A cysteine from the redox-active pair of thioredoxin lay at the edge of the binding site, which otherwise spread across a strand and the neighbouring helices and mixed hydrophobic side chains with lysines. The target was a thioredoxin from Bacteroidota, possibly one domain of a longer protein, and the binder was a helical miniprotein of 89 residues.

Target sequence: MIAKFKNIINCKRPVLVDFYADWCGPCKQMPPILKQVKSELTENIKIIKVDVDRNPNIASKYKIRSIPTLMLFKDGELKWSGMGVRPASEVKSIVEQYL

Starting binder: QSEEELFEKIERKFRKLIRRGKKPDVEEAEEIIDLLSELVLEMGLDDEEELVKAVQAIQSEFFENEPSPEELEEILEKLKEIYEKLKRR

Computed backbone of the complex, before any changes:
């Protein structure tokens, strides 16, 4: 069932994944951050949001223990993971290391 | 890509799948997931939270399920209703 997700993150472009849930207050700060990162990196990044309640098998596979959690993948490999809300400038700088 | 361009691409992919009468394969599901992810980012989440949640719920179905053609028709109707509400803002 998570094979589709594995294929999505198996991409030459870095794939930034935001694990969130509706009950997570701090998660509400992430959308404008992600929009800013996407606007600055455009086609060089792919951004996916995963609701841990709707997709618990994906959350379990990546052992998500707190939210929000960002994970950065490239070529199917986890390159970076960060818990909590982070500024767009920090997230962009991290993604740029893997362009 | 504008919200309009993204929605048109999504609608075309759904209509193609519905005409074919078969579940999407893995690659087709990935393309739909990618387009829905871009649509969510373009929608400007703060002002339209309920519409964005509806699109994200649709996307979540494609991560782990393979909707039947009948389910695809229902999902497309929901997407069209969401988009019509977006256009009225």
């Amino acid at each position: 069932m998570i094979a589709k997700f594995k294929n999505i993150i198996n991409c030459k472009r870095p794939v930034l994944v935001d694990f969130y849930a509706d009950w997570c207050g701090p998660c509400k700060q992430m959308p404008p951050i992600l929009k800013q990162v996407k606007s600055e990196l455009t086609e060089n990044i792919k951004i996916i949001k995963v609701d841990v309640d709707r997709n618990p098998n994906i959350a379990s596979k990546y052992k998500i223990r707190s939210i929000p959690t960002l994970m950065l993948f490239k070529d199917g490999e986890l390159k970076w993971s960060g818990m909590g809300v982070r500024p767009a400038s920090e997230v962009k700088s991290i993604v740029e290391q893997y362009l | 890509q504008s919200e309009e361009e993204l929605f048109e691409k999504i609608e075309r992919k759904f209509r193609k799948l519905i005409r074919r009468g078969k579940k999407p394969d893995v690659e087709e599901a990935e393309e739909i997931i990618d387009l829905l992810s871009e649509l969510v980012l373009e929608m400007g989440l703060d002002d339209e939270e309920e519409l964005v949640k509806a699109v994200q719920a649709i996307q979540s179905e494609f991560f782990e399920n393979e909707p039947s053609p009948e389910e695809l028709e229902e999902i497309l109707e929901k997407l069209k209703e969401i988009y019509e509400k977006l256009k009225r803002r």

All structures and outcomes here were computed from models of the interface, and none was measured. At the start, the binder's second helix ran past target N7, I8, I48, K46 and L34, while its third helix set F63 among target F5, I8, I48, V50 and I58. Each step mutated the parent, meaning the best design up to that point.

Step 1 combined E to R at position 30, E to G at position 64 and L to V at position 72. Binder E30 had rested against target I8 and E64 against target M1, while L72 had no steady contact. Binding was predicted to weaken sharply, and the model could not place the variant reliably. An arginine near target K4 or a flexible glycine in the third helix could have been responsible.

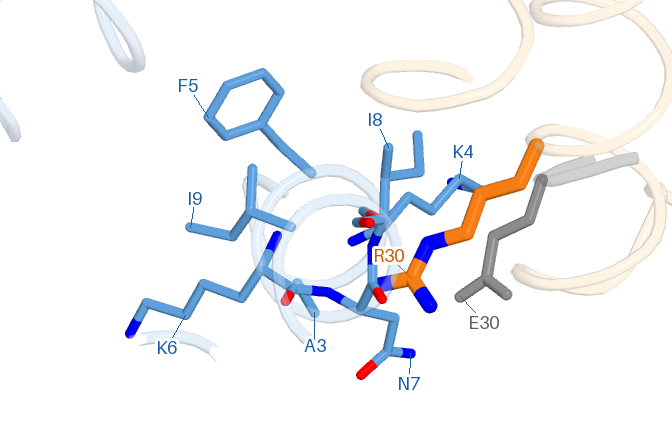
E to R at position 30 near target K4, N7 and I8, overlaid on the parent's pose, with the old side chain gray, the new one orange and target residues blue. Dashes in these pictures mark polar contacts in a single prediction; the text goes by what most predictions agree on, which may be fewer bonds.

Step 2 changed A to S at position 57, where the third helix just grazed target R54. Computed binding went down, with no dependable pose. So faint a contact explained little, although serine generally favors helices less than alanine does.

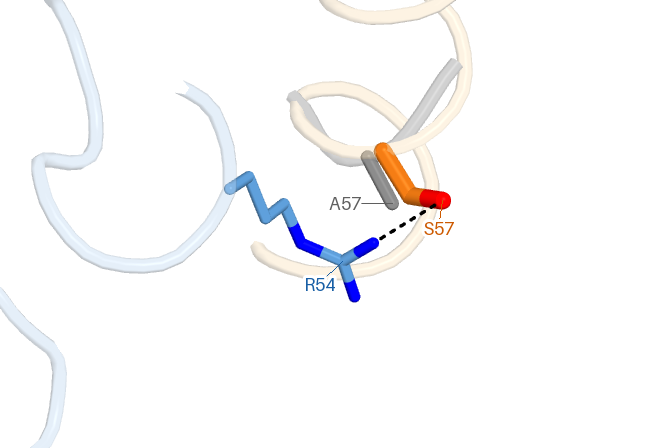
A to S at position 57, beside target R54.

In step 3, S to A at position 60 removed a hydroxyl that had hydrogen-bonded to target N55. Predicted binding was essentially unchanged, and the parent was retained. The alanine only brushed target R54 and N55. Binder Q59 gained a hydrogen bond to the backbone of target K49, and F63 traded target I48 and V50 for K4. The serine's bond was apparently dispensable, or these shifts made up for it.

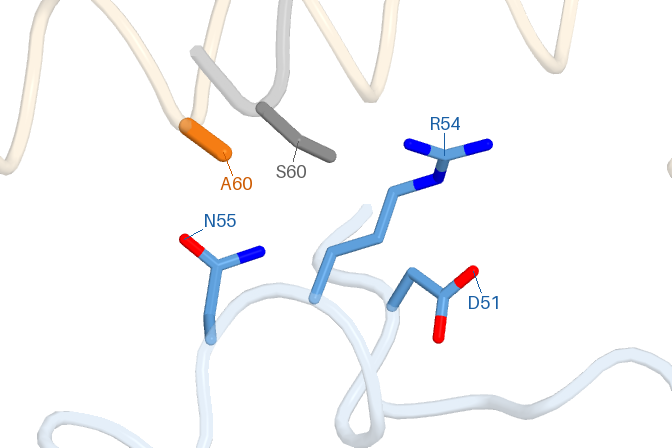
S to A at position 60, with target D51, R54 and N55.

Step 4 made the mutation V to S at position 26, a second-helix residue that lay against target N7. The variant was predicted to bind far worse and had no trustworthy pose. A small polar side chain probably could not supply the packing that valine gave this end of the helix.

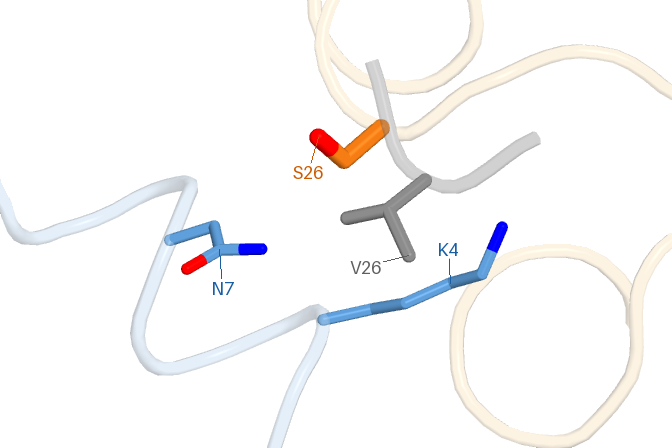
V to S at position 26, near target K4 and N7.

Step 5 tried L to I at position 41, where the second helix met target L34, K38 and I47. This was predicted to strengthen binding greatly, and the variant became the parent. The isoleucine kept those partners and also reached target K35 and K49. Along the same helix, binder E30 and I33 picked up target K4, and S37 met target I48, although F63 lost target I8. Since leucine and isoleucine differ only in branching, shape was the likely cause, seating the whole helix more closely.

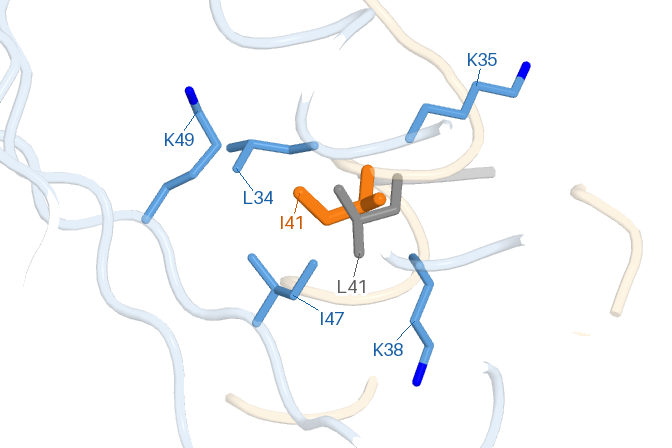
L to I at position 41, among target L34, K35, K38, I47 and K49.

Step 6 introduced D to N at position 47, in the loop between the second and third helices, where the aspartate had no lasting contact with the target. Computed binding fell steeply, and no reliable pose emerged. The contacts offered no explanation.

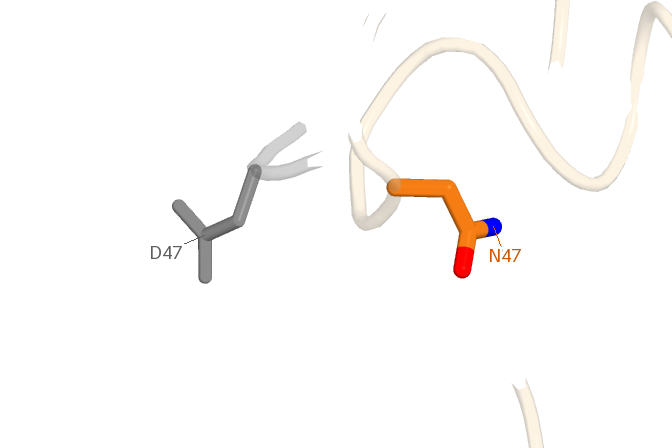
D to N at position 47, overlaid on the parent's pose, with no target residue close enough to draw.

Step 7 changed L to I at position 45, a loop residue that had leaned on target P31. The design was predicted to bind much worse. The isoleucine made no steady contact, which suggested that branching next to the backbone suited this loop poorly.

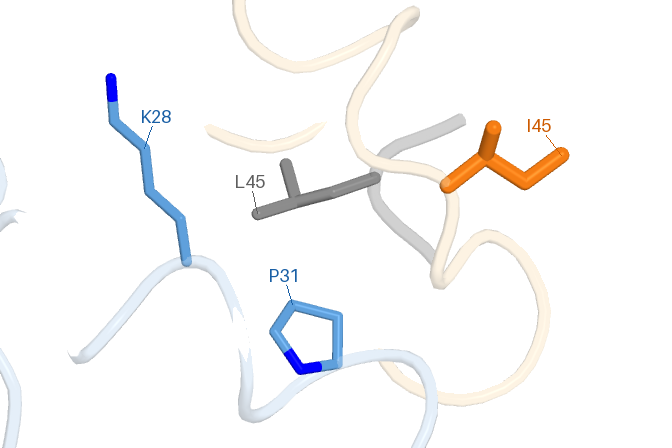
L to I at position 45, near target K28 and P31.

Step 8 brought together V to G at position 40, D to N at position 47 and L to E at position 51. Binder V40 had packed against target K49, while D47 and L51 had no steady partners. Computed binding went up, and all three mutations passed into the new parent. Binder N47 now lay against target Y20 and hydrogen-bonded to K49, which G40 scarcely touched, and E51 stayed clear of the target. Binder E48 gained a salt bridge to target K28 and E66 packed against target K4, while Q56 left target Y20. Asparagine had fared badly alone, so it evidently depended on its companions. Removing the valine may have opened room around target K49, but this step could not divide the credit.

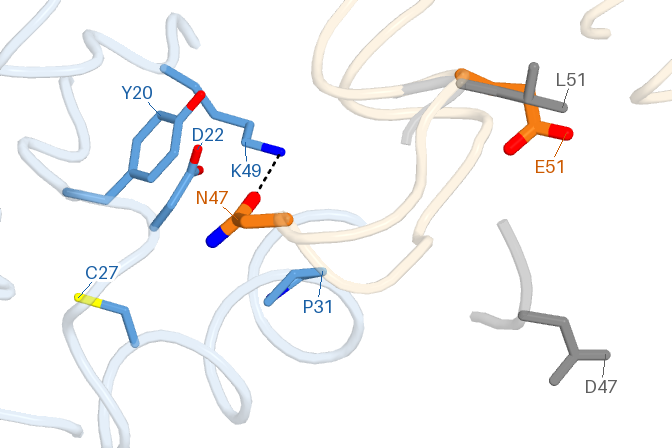
D to N at position 47 and L to E at position 51, with the old binder overlaid on the new pose near target Y20, D22 and K49.

Step 9 combined E to R at position 30, M to Q at position 43 and K to E at position 53. Binder E30 had touched target K4, N7 and I8, with a hydrogen bond to N7. M43 had grazed target K35, and K53 had rested on target D22. Predicted binding dropped heavily, leaving no credible pose. Both charge reversals put like charges near each other, a plausible cause, though neither was tested alone.

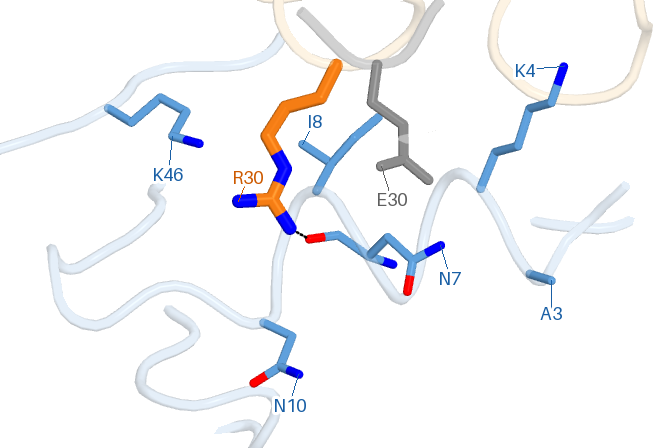
E to R at position 30, with target K4, N7, I8 and K46.

Step 10 altered the loop with L to W at position 45, N to Y at position 47 and E to N at position 48. Binder L45 had lightly touched target P31, N47 had engaged target Y20 and K49, and E48 had paired with target K28. The set was predicted to weaken binding greatly. Tryptophan packed against P31, but the other two new residues found no steady partners. Binder Q56 also gave up the backbone of target K49 for a hydrogen bond to Y20. The lost polar contacts probably outweighed the added packing.

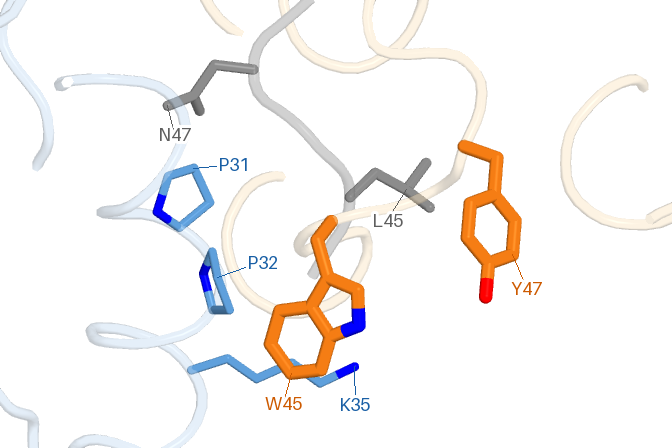
N to Y at position 47 and L to W at position 45, with the old binder overlaid on the new pose near target P31, P32 and K35.

Step 11 shortened three side chains, with E to A at position 42, Q to N at position 59 and E to D at position 64. Binder E42 had made a backbone hydrogen bond with target K35, Q59 had bonded to the backbone of target K49, and E64 had brushed target M1 and K4. The variant was predicted to bind far worse. A42 kept its bond and D64 packed against M1, but N59 hardly reached K49. Binder Q56 lost its own bond to that backbone, and N47 left target Y20. Asparagine may have been too short to support this network.

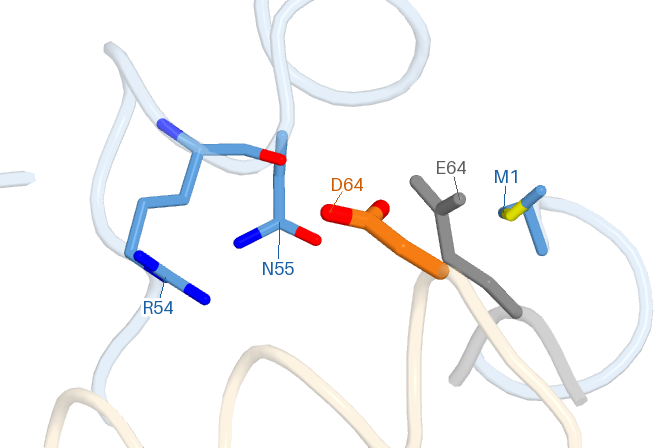
E to D at position 64, near target M1, R54 and N55.

Step 12 tested L to F at position 45, where the leucine made only glancing contact with target P31. Computed binding went down sharply. The ring packed against target P31, L34 and K49, and binder F63 regained target I8 and I48. However, binder I41 lost target K49, and E30 and I33 lost target K4. The larger residue seemed to win contacts at the price of unseating the second helix.

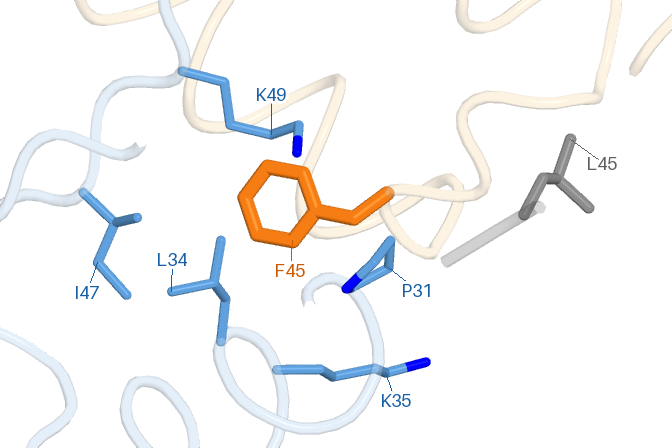
L to F at position 45, with the old binder overlaid on the new pose near target P31, L34 and K49.

Step 13 was E to K at position 38, whose glutamate formed a salt bridge with target K38. Binding was predicted to weaken severely, and the model found no convincing pose. Replacing an attraction with two facing positive charges was the likely reason.

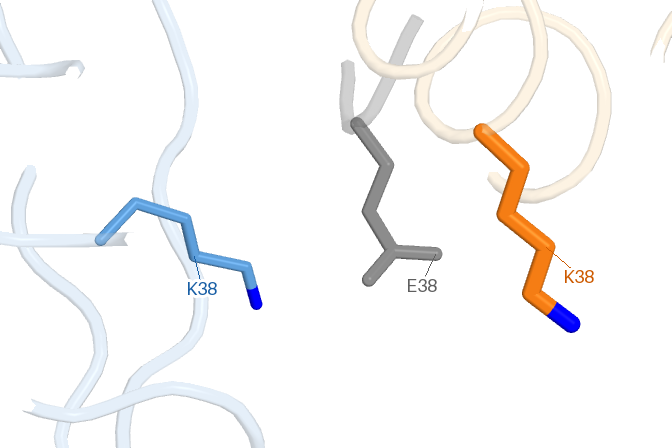
E to K at binder position 38, opposite target K38.

Step 14 joined N to W at position 47, E to Y at position 48 and Q to M at position 56. The old residues had respectively engaged target Y20 and K49, paired with target K28, and hydrogen-bonded to the backbone of target K49. The design was predicted to bind much worse. Neither aromatic residue held a steady contact, and methionine packed against Y20 and K49 but could not make glutamine's bond. New salt bridges from binder E42 to target K35 and from E49 to target K28 did not make up the difference. This region appeared to prefer well-placed polar groups to bulk.

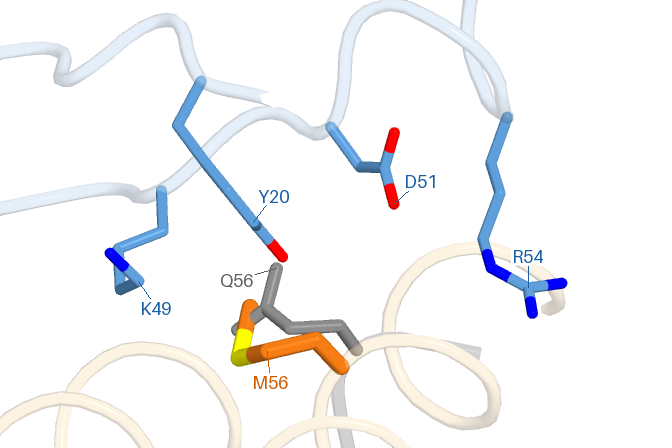
Q to M at position 56, with target Y20, K49, D51 and R54.

Step 15 added a methyl group through G to A at position 40, where the glycine barely met target K49. Computed binding fell a long way. Alanine touched K49 just as lightly, and binder Q56 gained target Y20, so the contacts did not account for the loss. Together with step 6, where valine accompanied N47, the result suggested that this loop arrangement left little room for any side chain at position 40.

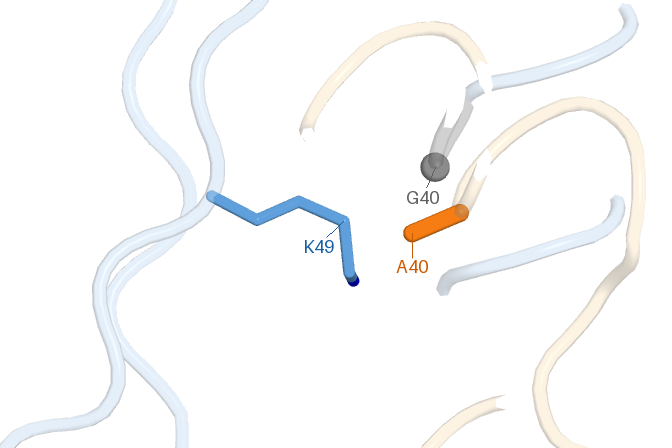
G to A at position 40, beside target K49.

Step 16 combined E to D at position 48, F to L at position 62 and F to W at position 63. Binder E48 had paired with target K28. Both phenylalanines had made backbone hydrogen bonds with target K4, and F63 had also nestled against target F5 and I58. Predicted binding was far weaker, with no reliable placement. Tryptophan may have overfilled that hydrophobic patch, though either other mutation could have contributed.

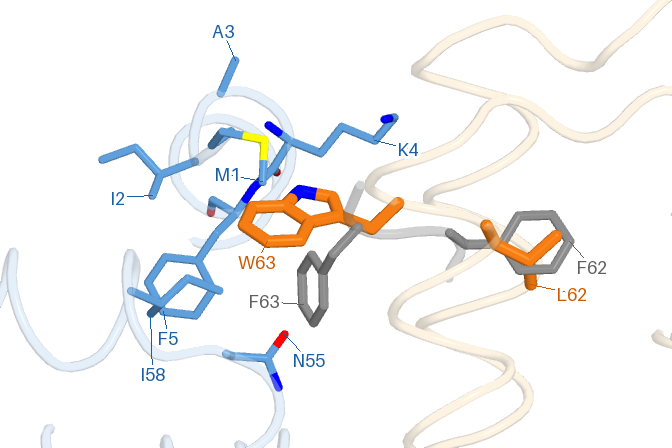
F to W at position 63 and F to L at position 62, overlaid on the parent's pose near target K4, F5 and I58.

Step 17 made E to Y at position 38, E to D at position 48 and Q to K at position 59. The glutamates had formed salt bridges with target K38 and K28, and the glutamine had bonded to the backbone of target K49. Computed binding dropped steeply, and the pose was uncertain. Losing one acid, shortening another and adding a lysine plausibly made a poor match for this lysine-rich surface.

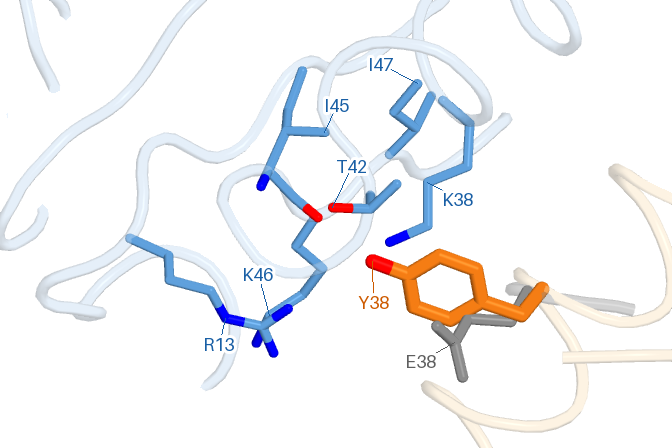
E to Y at position 38, overlaid on the parent's pose near target K38, K46 and I47.

Step 18 tried D to E at position 34, D to P at position 46 and F to R at position 63. Binder D34 had formed a salt bridge with target K46, D46 had skimmed target K28 and P31, and F63 had occupied the patch at target F5 and I58. The variant was predicted to bind far worse and could not be positioned with confidence. A charge in the hydrophobic patch was the obvious suspect, though proline might also have distorted the loop.

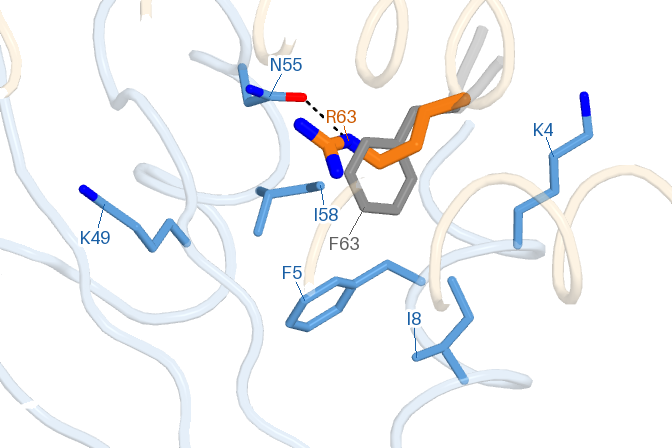
F to R at position 63, among target K4, F5, I8 and I58.

Step 19 combined E to D at position 30, S to P at position 37 and L to T at position 45. Binder E30 had contacted target K4, N7 and I8, S37 had lain against target I48, and L45 had brushed target P31. The mutations were predicted to weaken binding greatly, and no dependable pose resulted. Proline probably disrupted the second helix, but its effect could not be separated from the others.

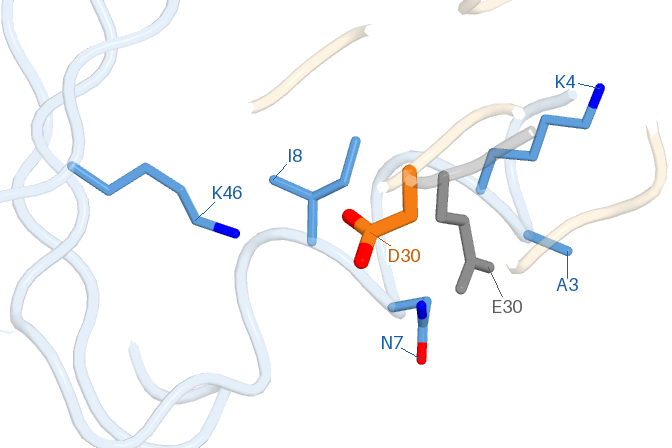
E to D at position 30, near target K4, N7, I8 and K46.

The best design overall came from step 8. It carried L to I at position 41, V to G at position 40, D to N at position 47 and L to E at position 51. It was predicted to bind far better than the start, with a confidently modelled interface.

Final binder: QSEEELFEKIERKFRKLIRRGKKPDVEEAEEIIDLLSELGIEMGLDNEEEEVKAVQAIQSEFFENEPSPEELEEILEKLKEIYEKLKRR

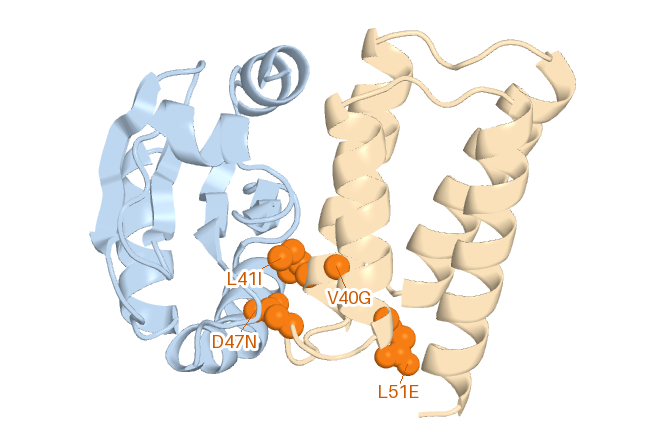
The whole final complex, with the target pale blue, the binder pale orange and side chains that differ from the start as orange spheres.

The predictions favored a binder with closely fitted hydrophobic side chains: isoleucine at position 41 against target L34 and I47, V26 and I33 by target K4 and I8, and F63 against target F5 and I58. Around these they favored acids facing the target's lysines, with binder D34 opposite K46, E38 opposite K38, E48 opposite K28 and E66 opposite K4, plus E30 bonding to target N7. Near target K49 they favored amides at binder positions 47, 56 and 59, with the asparagine at 47 accompanied by glycine at 40. Single mutations supported the choices at positions 26, 38, 40, 41 and 45, whereas most others rested on modelled contacts or grouped changes.

The predictions argued against positive charge opposite the target's lysines, aromatic bulk in the loop at positions 45, 47 and 48, and replacing L45, however light its contact looked. Extra contacts at one position were not enough when the rest of the interface shifted to accommodate them.